Interviewer: The target is a methylated-DNA--[protein]-cysteine S-methyltransferase from Verrucomicrobiota, possibly just one domain: MLCYDTYVLGNLTCTYVFTDVGLVSFEPEAKATKWRPSADWRRRLDDHFSGKSKLTDFDMAGTAFQKTVWRAIADIPRGETRTYTELAQIVGKPKAARAVASACAQNPLLFVIPCHRVVAKHGLGGYKYGTALKQQLLEQELC

The starting binder is an antibody Fv: VH: EVQLVESGGNLVQPGGSLRLSCEVSGFTISSYNMSWVRQAPGQGLEWLSIIYLYGQKHYAESVKDRFTISRPDSKNTLYLQMNSLRAEDTGTYFCARQNYKLGNGIDVWGQGTTVTVSS VL: DIQMTQSPSSLSASVGDRVTITCQASQDIDDDLNWYQQKPGKAPKLLIYGASNLYTGVSSKFSGSGSGTHFTLTISSLQPEDIATYYCQQTYSSTVSFGGGTKVEIK

A model of the two together, with the target as the first chain:
């Protein structure tokens, strides 16, 4: 059964979808969906974003490689970054930096899986929702 | 304070088996890529196997299908199971911590354990 | 597998000499090359990572350069404590491999 809710992060109203298994999507847009509205996840998200606990219950669609990359990204602490090459080393596919970047772009759980913390060797790299937002998020995490 | 201590090296006959252990202190083993490297007497370094942070395993062709690297979840210990041993497997076996922030360089080495394969 | 060829296999030089060791990869490995020093009877130590980055605590008399297939390690002024065998290692592929080593001695 698919449920949804909205969640406010700073100036952004996000929309997320979940099942009894876990989070399915987290997007930086306020939108209504046809799924059942449910507030059951608000406390978990509050605890995650405040640092009181870490979410691990995900119900993501993707390849085994994508899920491994997303797990490795989820483990990057606030205030730290990894390069695409470093992440490729971490997941055991050192030649797969392009495939790592593609997995980052296909992240279904924006902010919850912090792909903004994955950068190029020389610069920010890309970001699904624009490099200005990526830079803002990284700067906020240094404080 | 960071240490790798290898054990289990011994004299074995060709065709025999050994299990090497590497006990780790001063860090969490699952936070790094881990390797086994050997050195035959008077010879160079030969990489044998690596286990990456999230469990991906790779082997040098010379030991593929004979050696198995493992890192059980509940222990701070790296293992190398060596089967079907040959005379050319004789050497010193090093446990190695590979650091992905240093170009996957080996920033910590053990002192090694000696394996001799002889009839 | 990626083959790493070091040259020379051994060399002998005088105290104060500039020493250069080379490492050639069988394919382009970008800058994914590390250098190690191993003194007799000891475990190796990391000197250089990512072709040119000096590891913490390593003397600046060591320097590395190169990318692609050709790499060098330079010792600017050889001293007795630098008697060792030096190894390169590629980490470009998931099967990381070493060069054959270069033994450095003093005349």
């Amino acid at each position: 059964m698919l449920c949804y809710d909205t969640y406010v992060l700073g100036n952004l109203t996000c929309t997320y979808v979940f099942t009894d298994v876990g989070l399915v999507s987290f997007e930086p847009e306020a939108k209504a969906t046809k799924w059942r509205p449910s507030a059951d996840w608000r406390r978990r998200l509050d605890d995650h974003f405040s640092g009181k606990s870490k979410l691990t219950d995900f119900d993501m669609a993707g390849t085994a490689f994508q899920k491994t990359v997303w797990r490795a990204i989820a483990d990057i602490p606030r205030g730290e970054t990894r390069t695409y090459t470093e992440l490729a080393q971490i997941v055991g596919k050192p030649k797969a930096a392009r495939a790592v970047a593609s997995a980052c772009a296909q992240n279904p759980l924006l902010f919850v899986i912090p792909c903004h913390r994955v950068v190029a060797k020389h610069g920010l790299g890309g970001y699904k929702y624009g490099t200005a937002l990526k830079q803002q998020l990284l700067e906020q995490e240094l404080c | 304070e960071v240490q790798l201590v290898e054990s289990g090296g011994n004299l074995v006959q060709p065709g025999g088996s050994l299990r090497l252990s590497c006990e780790v202190s001063g860090f969490t083993i699952s936070s790094y890529n881990m390797s086994w490297v050997r050195q035959a007497p008077g010879q160079g370094l030969e990489w044998l196997s690596i286990i990456y942070l999230y469990g991906q395993k790779h082997y040098a062709e010379s030991v593929k299908d004979r050696f198995t690297i493992s890192r059980p979840d509940s222990k701070n210990t790296l293992y190398l199971q060596m089967n079907s041993l040959r005379a050319e497997d004789t050497g010193t076996y090093f446990c190695a911590r590979q650091n992905y922030k240093l170009g996957n360089g080996i920033d910590v080495w053990g002192q090694g354990t000696t394996v001799t394969v002889s009839s | 597998d990626i083959q790493m060829t070091q040259s020379p296999s051994s060399l002998s030089a005088s105290v104060g000499d500039r020493v250069t060791i080379t490492c050639q990869a069988s394919q382009d490995i970008d800058d994914d090359l590390n250098w190690y020093q191993q003194k007799p009877g000891k475990a190796p130590k990391l000197l250089i990572y990512g072709a040119s980055n000096l590891y913490t605590g390593v003397s600046s008399k060591f320097s590395g350069s190169g990318s692609g297939t050709h790499f060098t390690l330079t010792i600017s002024s050889l001293q007795p404590e630098d008697i060792a065998t030096y190894y390169c290692q590629q980490t470009y592929s998931s099967t990381v491999s070493f060069g054959g080593g270069t033994k450095v001695e003093i005349k």

Where do they meet?

Designer: Mainly around target residues Q89, I90 and G92, where a helix runs into a loop, flanked by charged residues such as R82, K95 and K121. Target residues carry no prefix, while H: and L: mark the heavy and light chains, each numbered sequentially. Every structure and outcome here is computed, and none is backed by experiment.

Interviewer: The first step combines H:Y54L, H:Q56W, H:H58L and L:Q27D. What do the old residues touch?

Designer: In CDR-H2, H:Y54 lies against R71, A72 and I90 and hydrogen-bonds to D75, H:Q56 rests on G92, and H:H58 grazes it. L:Q27 has no lasting contact. The variant ranks worse and has no reliable pose. Losing the tyrosine's contacts may contribute, but the changes cannot be separated.

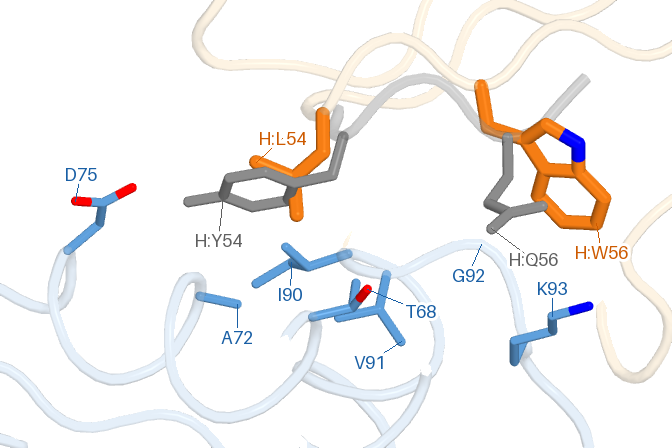
H:Y54L and H:Q56W near D75, I90 and G92, with old side chains gray, new ones orange and target residues blue. Each close-up shows one of several predicted models, with close polar atoms joined by dashes; some don't hold up in repeat predictions, and the text doesn't count them.

Interviewer: What about L:T91L with L:S94I?

Designer: In CDR-L3, L:T91 makes a backbone hydrogen bond to Q89, and L:S94 brushes G92 and P94. Predicted affinity is lower, and the placement is uncertain. Larger hydrophobic side chains may crowd this edge.

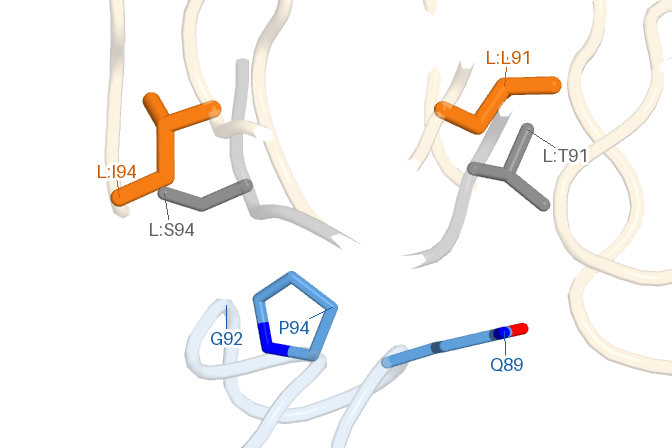
L:S94I and L:T91L beside Q89, G92 and P94.

Interviewer: And H:Q56D with H:Y100F?

Designer: H:Q56 sits on G92. H:Y100, in CDR-H3, covers R82, E86 and I90 and hydrogen-bonds to R82. This pair is predicted to bind more tightly and becomes the baseline. H:D56 forms a salt bridge with K93, while H:F100 keeps the packing without the hydrogen bond. The new charge pair plausibly outweighs that loss.

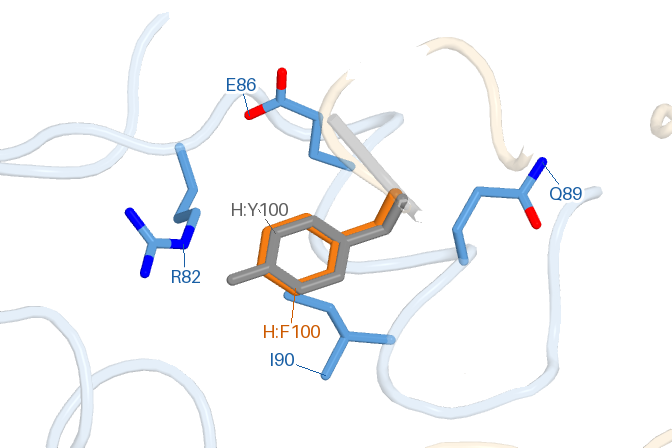
H:Y100F among R82, E86, Q89 and I90.

Interviewer: How do H:G103S and L:Y92D fare?

Designer: H:G103 hardly reaches Q89, and L:Y92 leans on K95. The variant comes out ahead in the prediction, so both changes stay. L:D92 still lies against K95 and adds a salt bridge, although L:S94 loses its packing on P94. H:S103 remains marginal, making the acid-lysine pairing the likelier explanation.

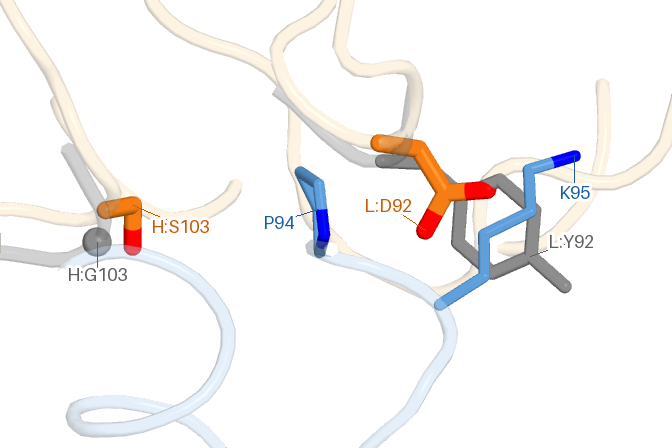
L:Y92D and H:G103S, shown with P94 and K95.

Interviewer: Suppose we take H:F100L and L:D92N.

Designer: H:F100 covers R82, E86 and I90, and L:D92 pairs with K95. The result ranks far worse, with no dependable pose. Asparagine lacks the charge for a salt bridge and leucine lacks the flat ring, so either could matter.

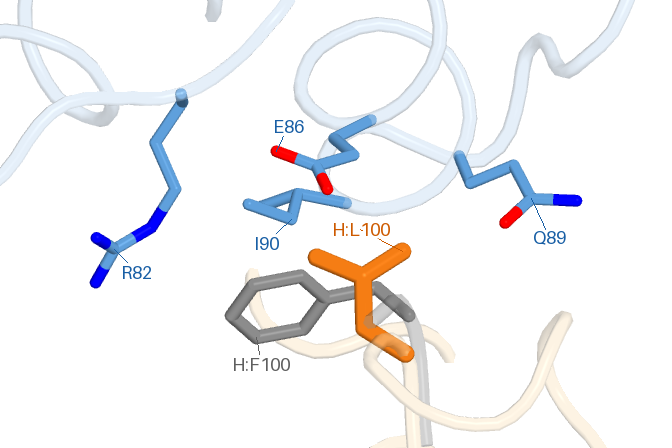
H:F100L with R82, E86, Q89 and I90.

Interviewer: What happens with H:Y52F and H:K101Y?

Designer: H:Y52 rests on Q89 and G92. H:K101 now forms a salt bridge with E86 and a hydrogen bond to the T81 backbone, though it sits near the like-charged R82. Predicted affinity is much lower, and no convincing complex emerges. Losing the lysine's polar contacts is a plausible cause, but the missing H:Y52 hydroxyl could also count.

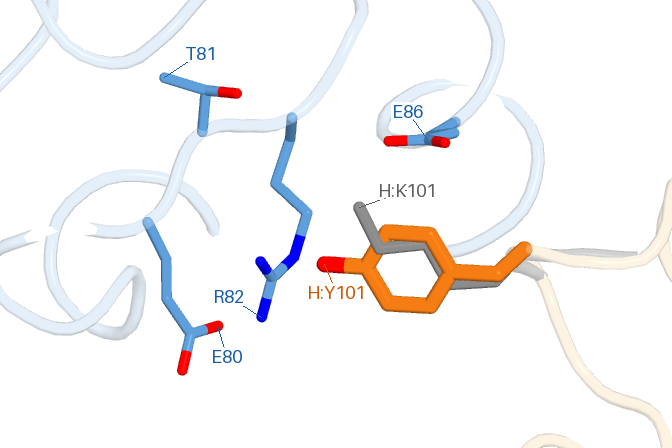
H:K101Y near E80, T81, R82 and E86, overlaid on the baseline's pose.

Interviewer: And H:F100L paired with L:D92Y?

Designer: These again replace the ring on R82, E86 and I90 and the acid at K95. The design falls far behind in the prediction, without a settled pose. Tyrosine at L:92 was workable in the starting design, which casts suspicion on the leucine, though the salt bridge goes too.

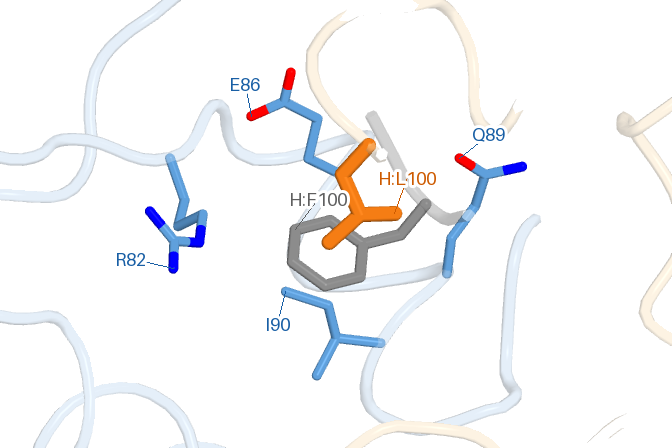
H:F100L beside R82, E86, Q89 and I90.

Interviewer: Consider H:Y52R, H:Y54F, H:D56Y and L:T91R.

Designer: H:Y52 and L:T91 both meet Q89, H:Y54 spans T68, R71, A72 and I90 while bonding to D75, and H:D56 pairs with K93. The variant underperforms badly in silico and cannot be placed reliably. It gives up the groups that bond D75 and K93, and it brings arginines toward a lysine-rich loop that may repel them.

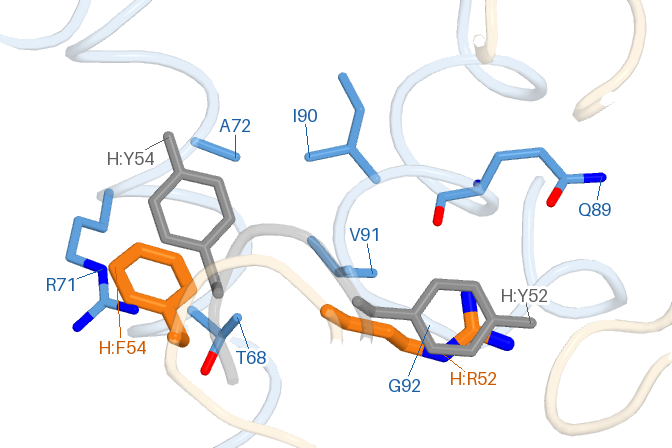
H:Y54F and H:Y52R near R71, A72, Q89 and G92, overlaid on the baseline's pose.

Interviewer: What do H:K57I and H:N104A do?

Designer: H:K57 makes no steady contact, while H:N104 lies against Q89 and hydrogen-bonds to it. The ranking is about level, and the baseline stays. H:I57 also makes no steady contact, and H:A104 only skims Q89, so that hydrogen bond appears dispensable here.

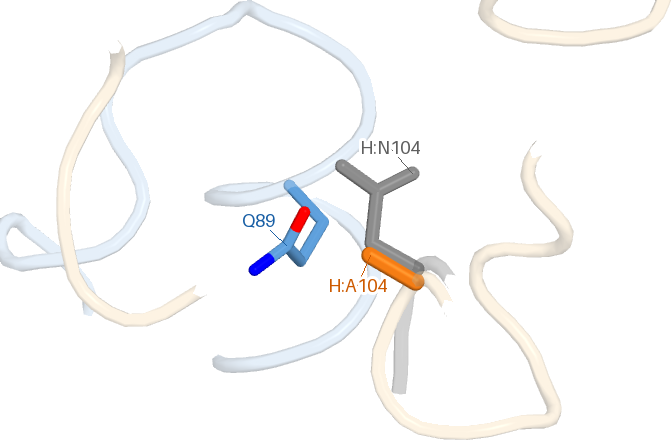
H:N104A next to Q89.

Interviewer: How about H:L53I, H:F100V, L:S93D and L:V96K?

Designer: H:L53 touches I90, and H:F100 covers R82, E86 and I90. L:S93 grazes P94 and K95, and L:V96 has no regular partner. This set outperforms the baseline in silico and replaces it. H:I53 keeps I90, H:V100 settles on Q89 and I90, L:D93 lies against K95, and L:K96 hydrogen-bonds to Q89. L:D92 keeps its salt bridge but loses its packing on K95, and L:S94 loses a hydrogen bond to the G92 backbone. Fuller engagement of Q89 and another acid near K95 may explain the gain, though no change is isolated.

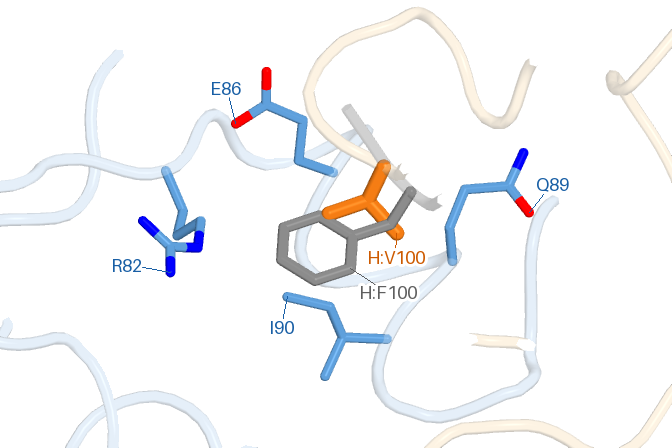
H:F100V with R82, E86, Q89 and I90.

Interviewer: What follows from H:N33T and H:Y54P?

Designer: H:N33, in CDR-H1, hydrogen-bonds to the Q89 backbone, and H:Y54 holds R71, A72, D75 and I90. The pair is predicted to bind more weakly. H:T33 has no stable contact, and H:P54 shifts to T68 and V91. H:I53 also loses I90, H:D56 loses K93 and H:V100 loses Q89, suggesting that proline may reshape the loop and disturb its neighbours.

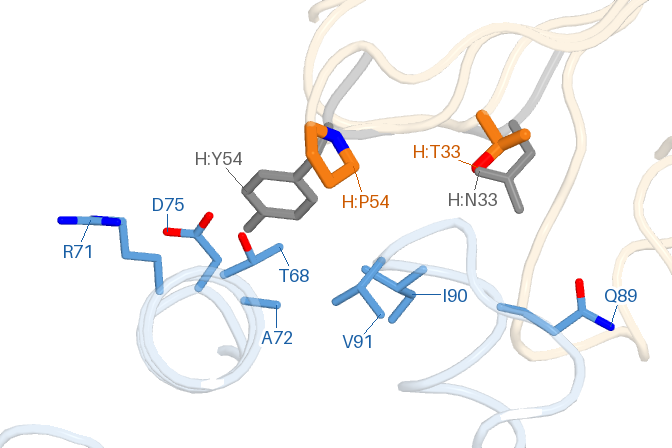
H:Y54P and H:N33T with T68, D75, Q89, I90 and V91.

Interviewer: Take H:Y52L with L:S94G.

Designer: H:Y52 lies over Q89 and G92, while L:S94 just reaches G92 and P94. Predicted affinity drops sharply, and the pose is unresolved. A glycine leaves backbone exposed, which may suit a flat ring better than leucine, though the new glycine could also loosen CDR-L3.

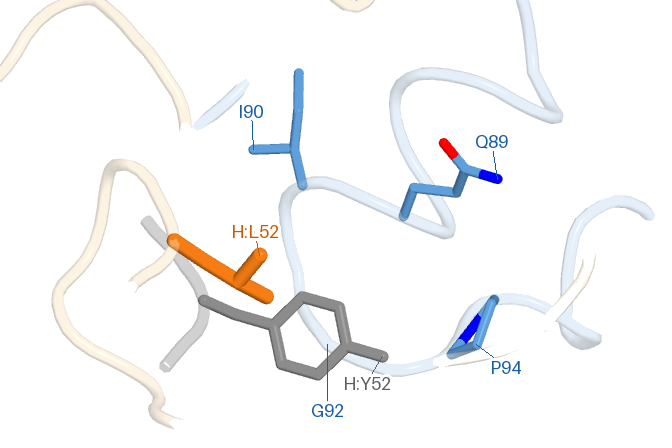
H:Y52L near Q89, I90, G92 and P94.

Interviewer: And H:N33H, H:Y54E, H:V100I and L:D92Y together?

Designer: The old residues supply the bond to the Q89 backbone, the contacts around D75, the packing on Q89 and I90, and the salt bridge to K95, respectively. This combination ranks much worse and yields no trustworthy pose. Glutamate might be repelled by D75, but too much changes to assign blame.

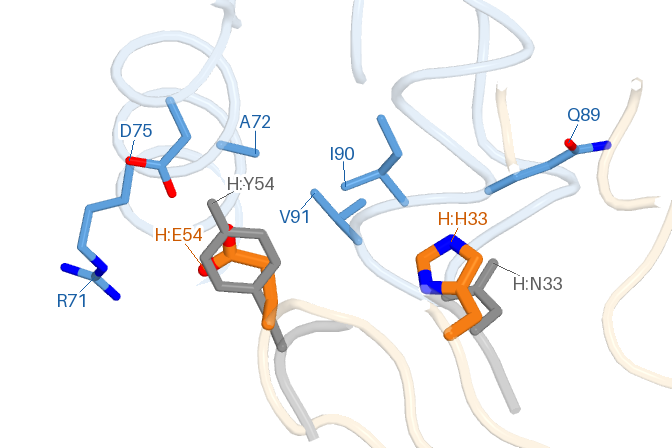
H:Y54E and H:N33H with R71, D75, Q89 and I90.

Interviewer: Where do H:Y52I and L:D93E lead?

Designer: H:Y52 sits on Q89 and G92, and L:D93 on K95. The variant comes out far behind in the prediction, with its placement in doubt. Glutamate preserves the charge, so losing the tyrosine seems the likelier cause.

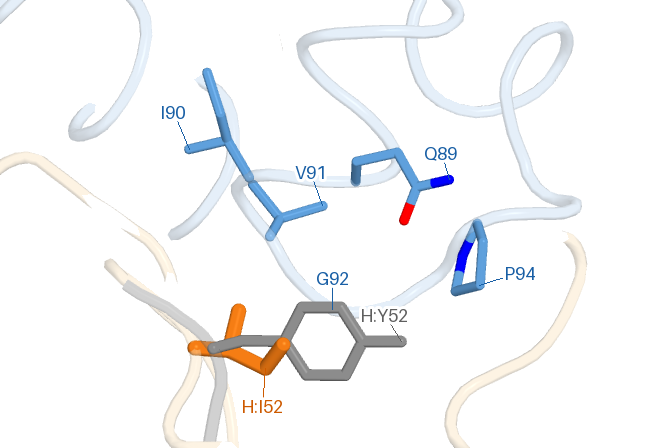
H:Y52I beside Q89, I90, G92 and P94.

Interviewer: What of H:Y54Q, L:D92G, L:D93L and L:S94E?

Designer: H:Y54 contacts R71, A72, D75 and I90, both aspartates meet K95, and L:S94 skims G92 and P94. Predicted affinity is essentially unchanged, so the baseline stands. H:Q54 nestles against T68, A72, I90 and V91, with a backbone-to-backbone hydrogen bond to I90. L:G92 scarcely meets the target, L:L93 rests on K95, L:E94 rests on P94, and L:D28 gains a backbone hydrogen bond to K95. These contacts apparently offset the lost D75 bond and the lost salt bridges to K93 and K95.

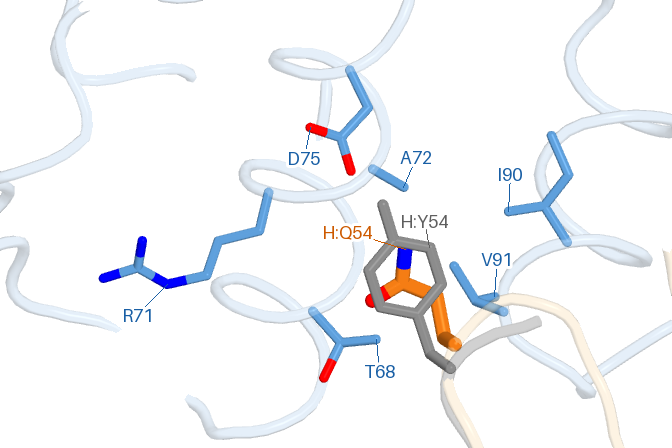
H:Y54Q with T68, A72, D75, I90 and V91.

Interviewer: How does H:Y52R do alongside L:D93R?

Designer: H:Y52 covers Q89 and G92, and L:D93 adjoins K95. The design is predicted to bind far more weakly and finds no credible pose. It removes the ring and adds positive charge toward K93 and K95, and both may hurt.

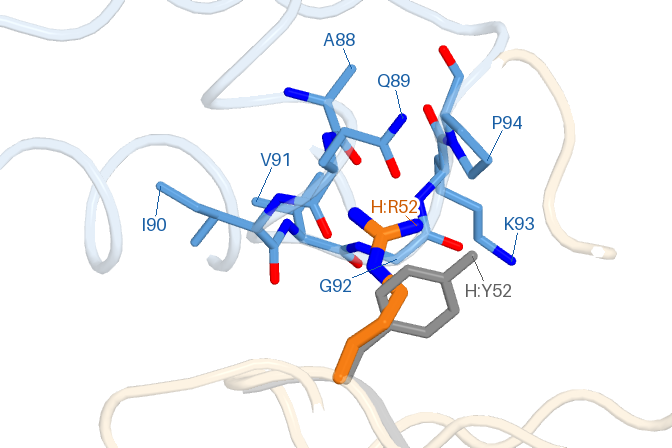
H:Y52R near Q89, G92, K93 and P94, overlaid on the baseline's pose.

Interviewer: And H:Y54W with H:N104K?

Designer: H:Y54 fits against R71, A72 and I90 and bonds to D75, while H:N104 bonds to Q89. The variant underperforms heavily in silico, with no firm pose. Since alanine at H:104 and glutamine at H:54 were tolerated in other combinations, added bulk or charge seems a likelier problem than lost hydrogen bonds.

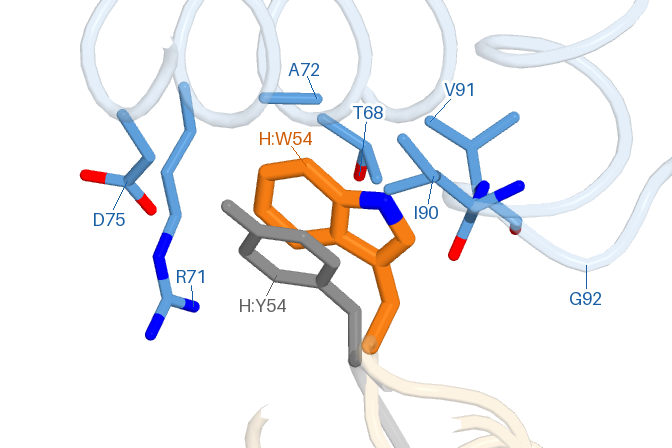
H:Y54W near R71, A72, D75 and I90, overlaid on the baseline's pose.

Interviewer: Which design is best overall?

Designer: The one carrying H:L53I, H:Q56D, H:Y100V, H:G103S, L:Y92D, L:S93D and L:V96K. It ranks far better than the start, with moderate confidence in its predicted interface: VH: EVQLVESGGNLVQPGGSLRLSCEVSGFTISSYNMSWVRQAPGQGLEWLSIIYIYGDKHYAESVKDRFTISRPDSKNTLYLQMNSLRAEDTGTYFCARQNVKLSNGIDVWGQGTTVTVSS VL: DIQMTQSPSSLSASVGDRVTITCQASQDIDDDLNWYQQKPGKAPKLLIYGASNLYTGVSSKFSGSGSGTHFTLTISSLQPEDIATYYCQQTDDSTKSFGGGTKVEIK

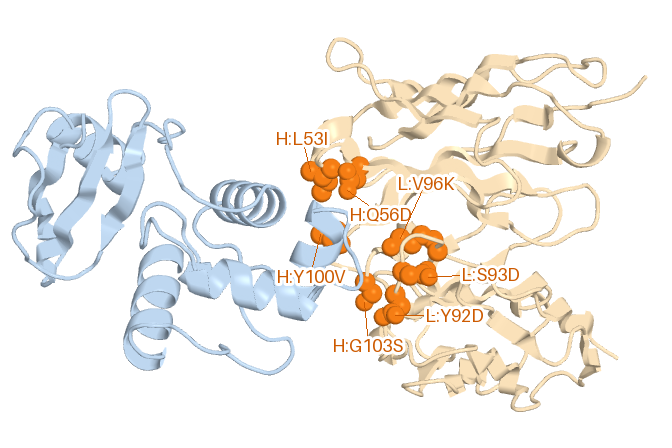
The whole final complex, with the target pale blue, the binder pale orange and side chains that differ from the start as orange spheres.

Interviewer: So what does this target want?

Designer: The predictions favor hydrophobic packing on I90, from H:I53, H:Y54 and H:V100, and hydrogen bonds to Q89, from H:N33, L:T91, L:K96 and the seemingly optional H:N104. They favor tyrosine at H:52 over Q89 and G92: every variant replacing it ranks far worse, although none changes it alone. At H:54, tyrosine reaches D75, and glutamine can serve alongside other changes.

Around that core they favor complementary charges, with H:D56 at K93, L:D92 and L:D93 at K95, L:D31 at K121 and H:K101 at E86, though other contacts can compensate for some of these. With the caveat that changes always come in groups, they argue against arginines facing the lysine-rich loop, leucine at H:100, proline or tryptophan at H:54, and bulkier residues at L:91 or H:104.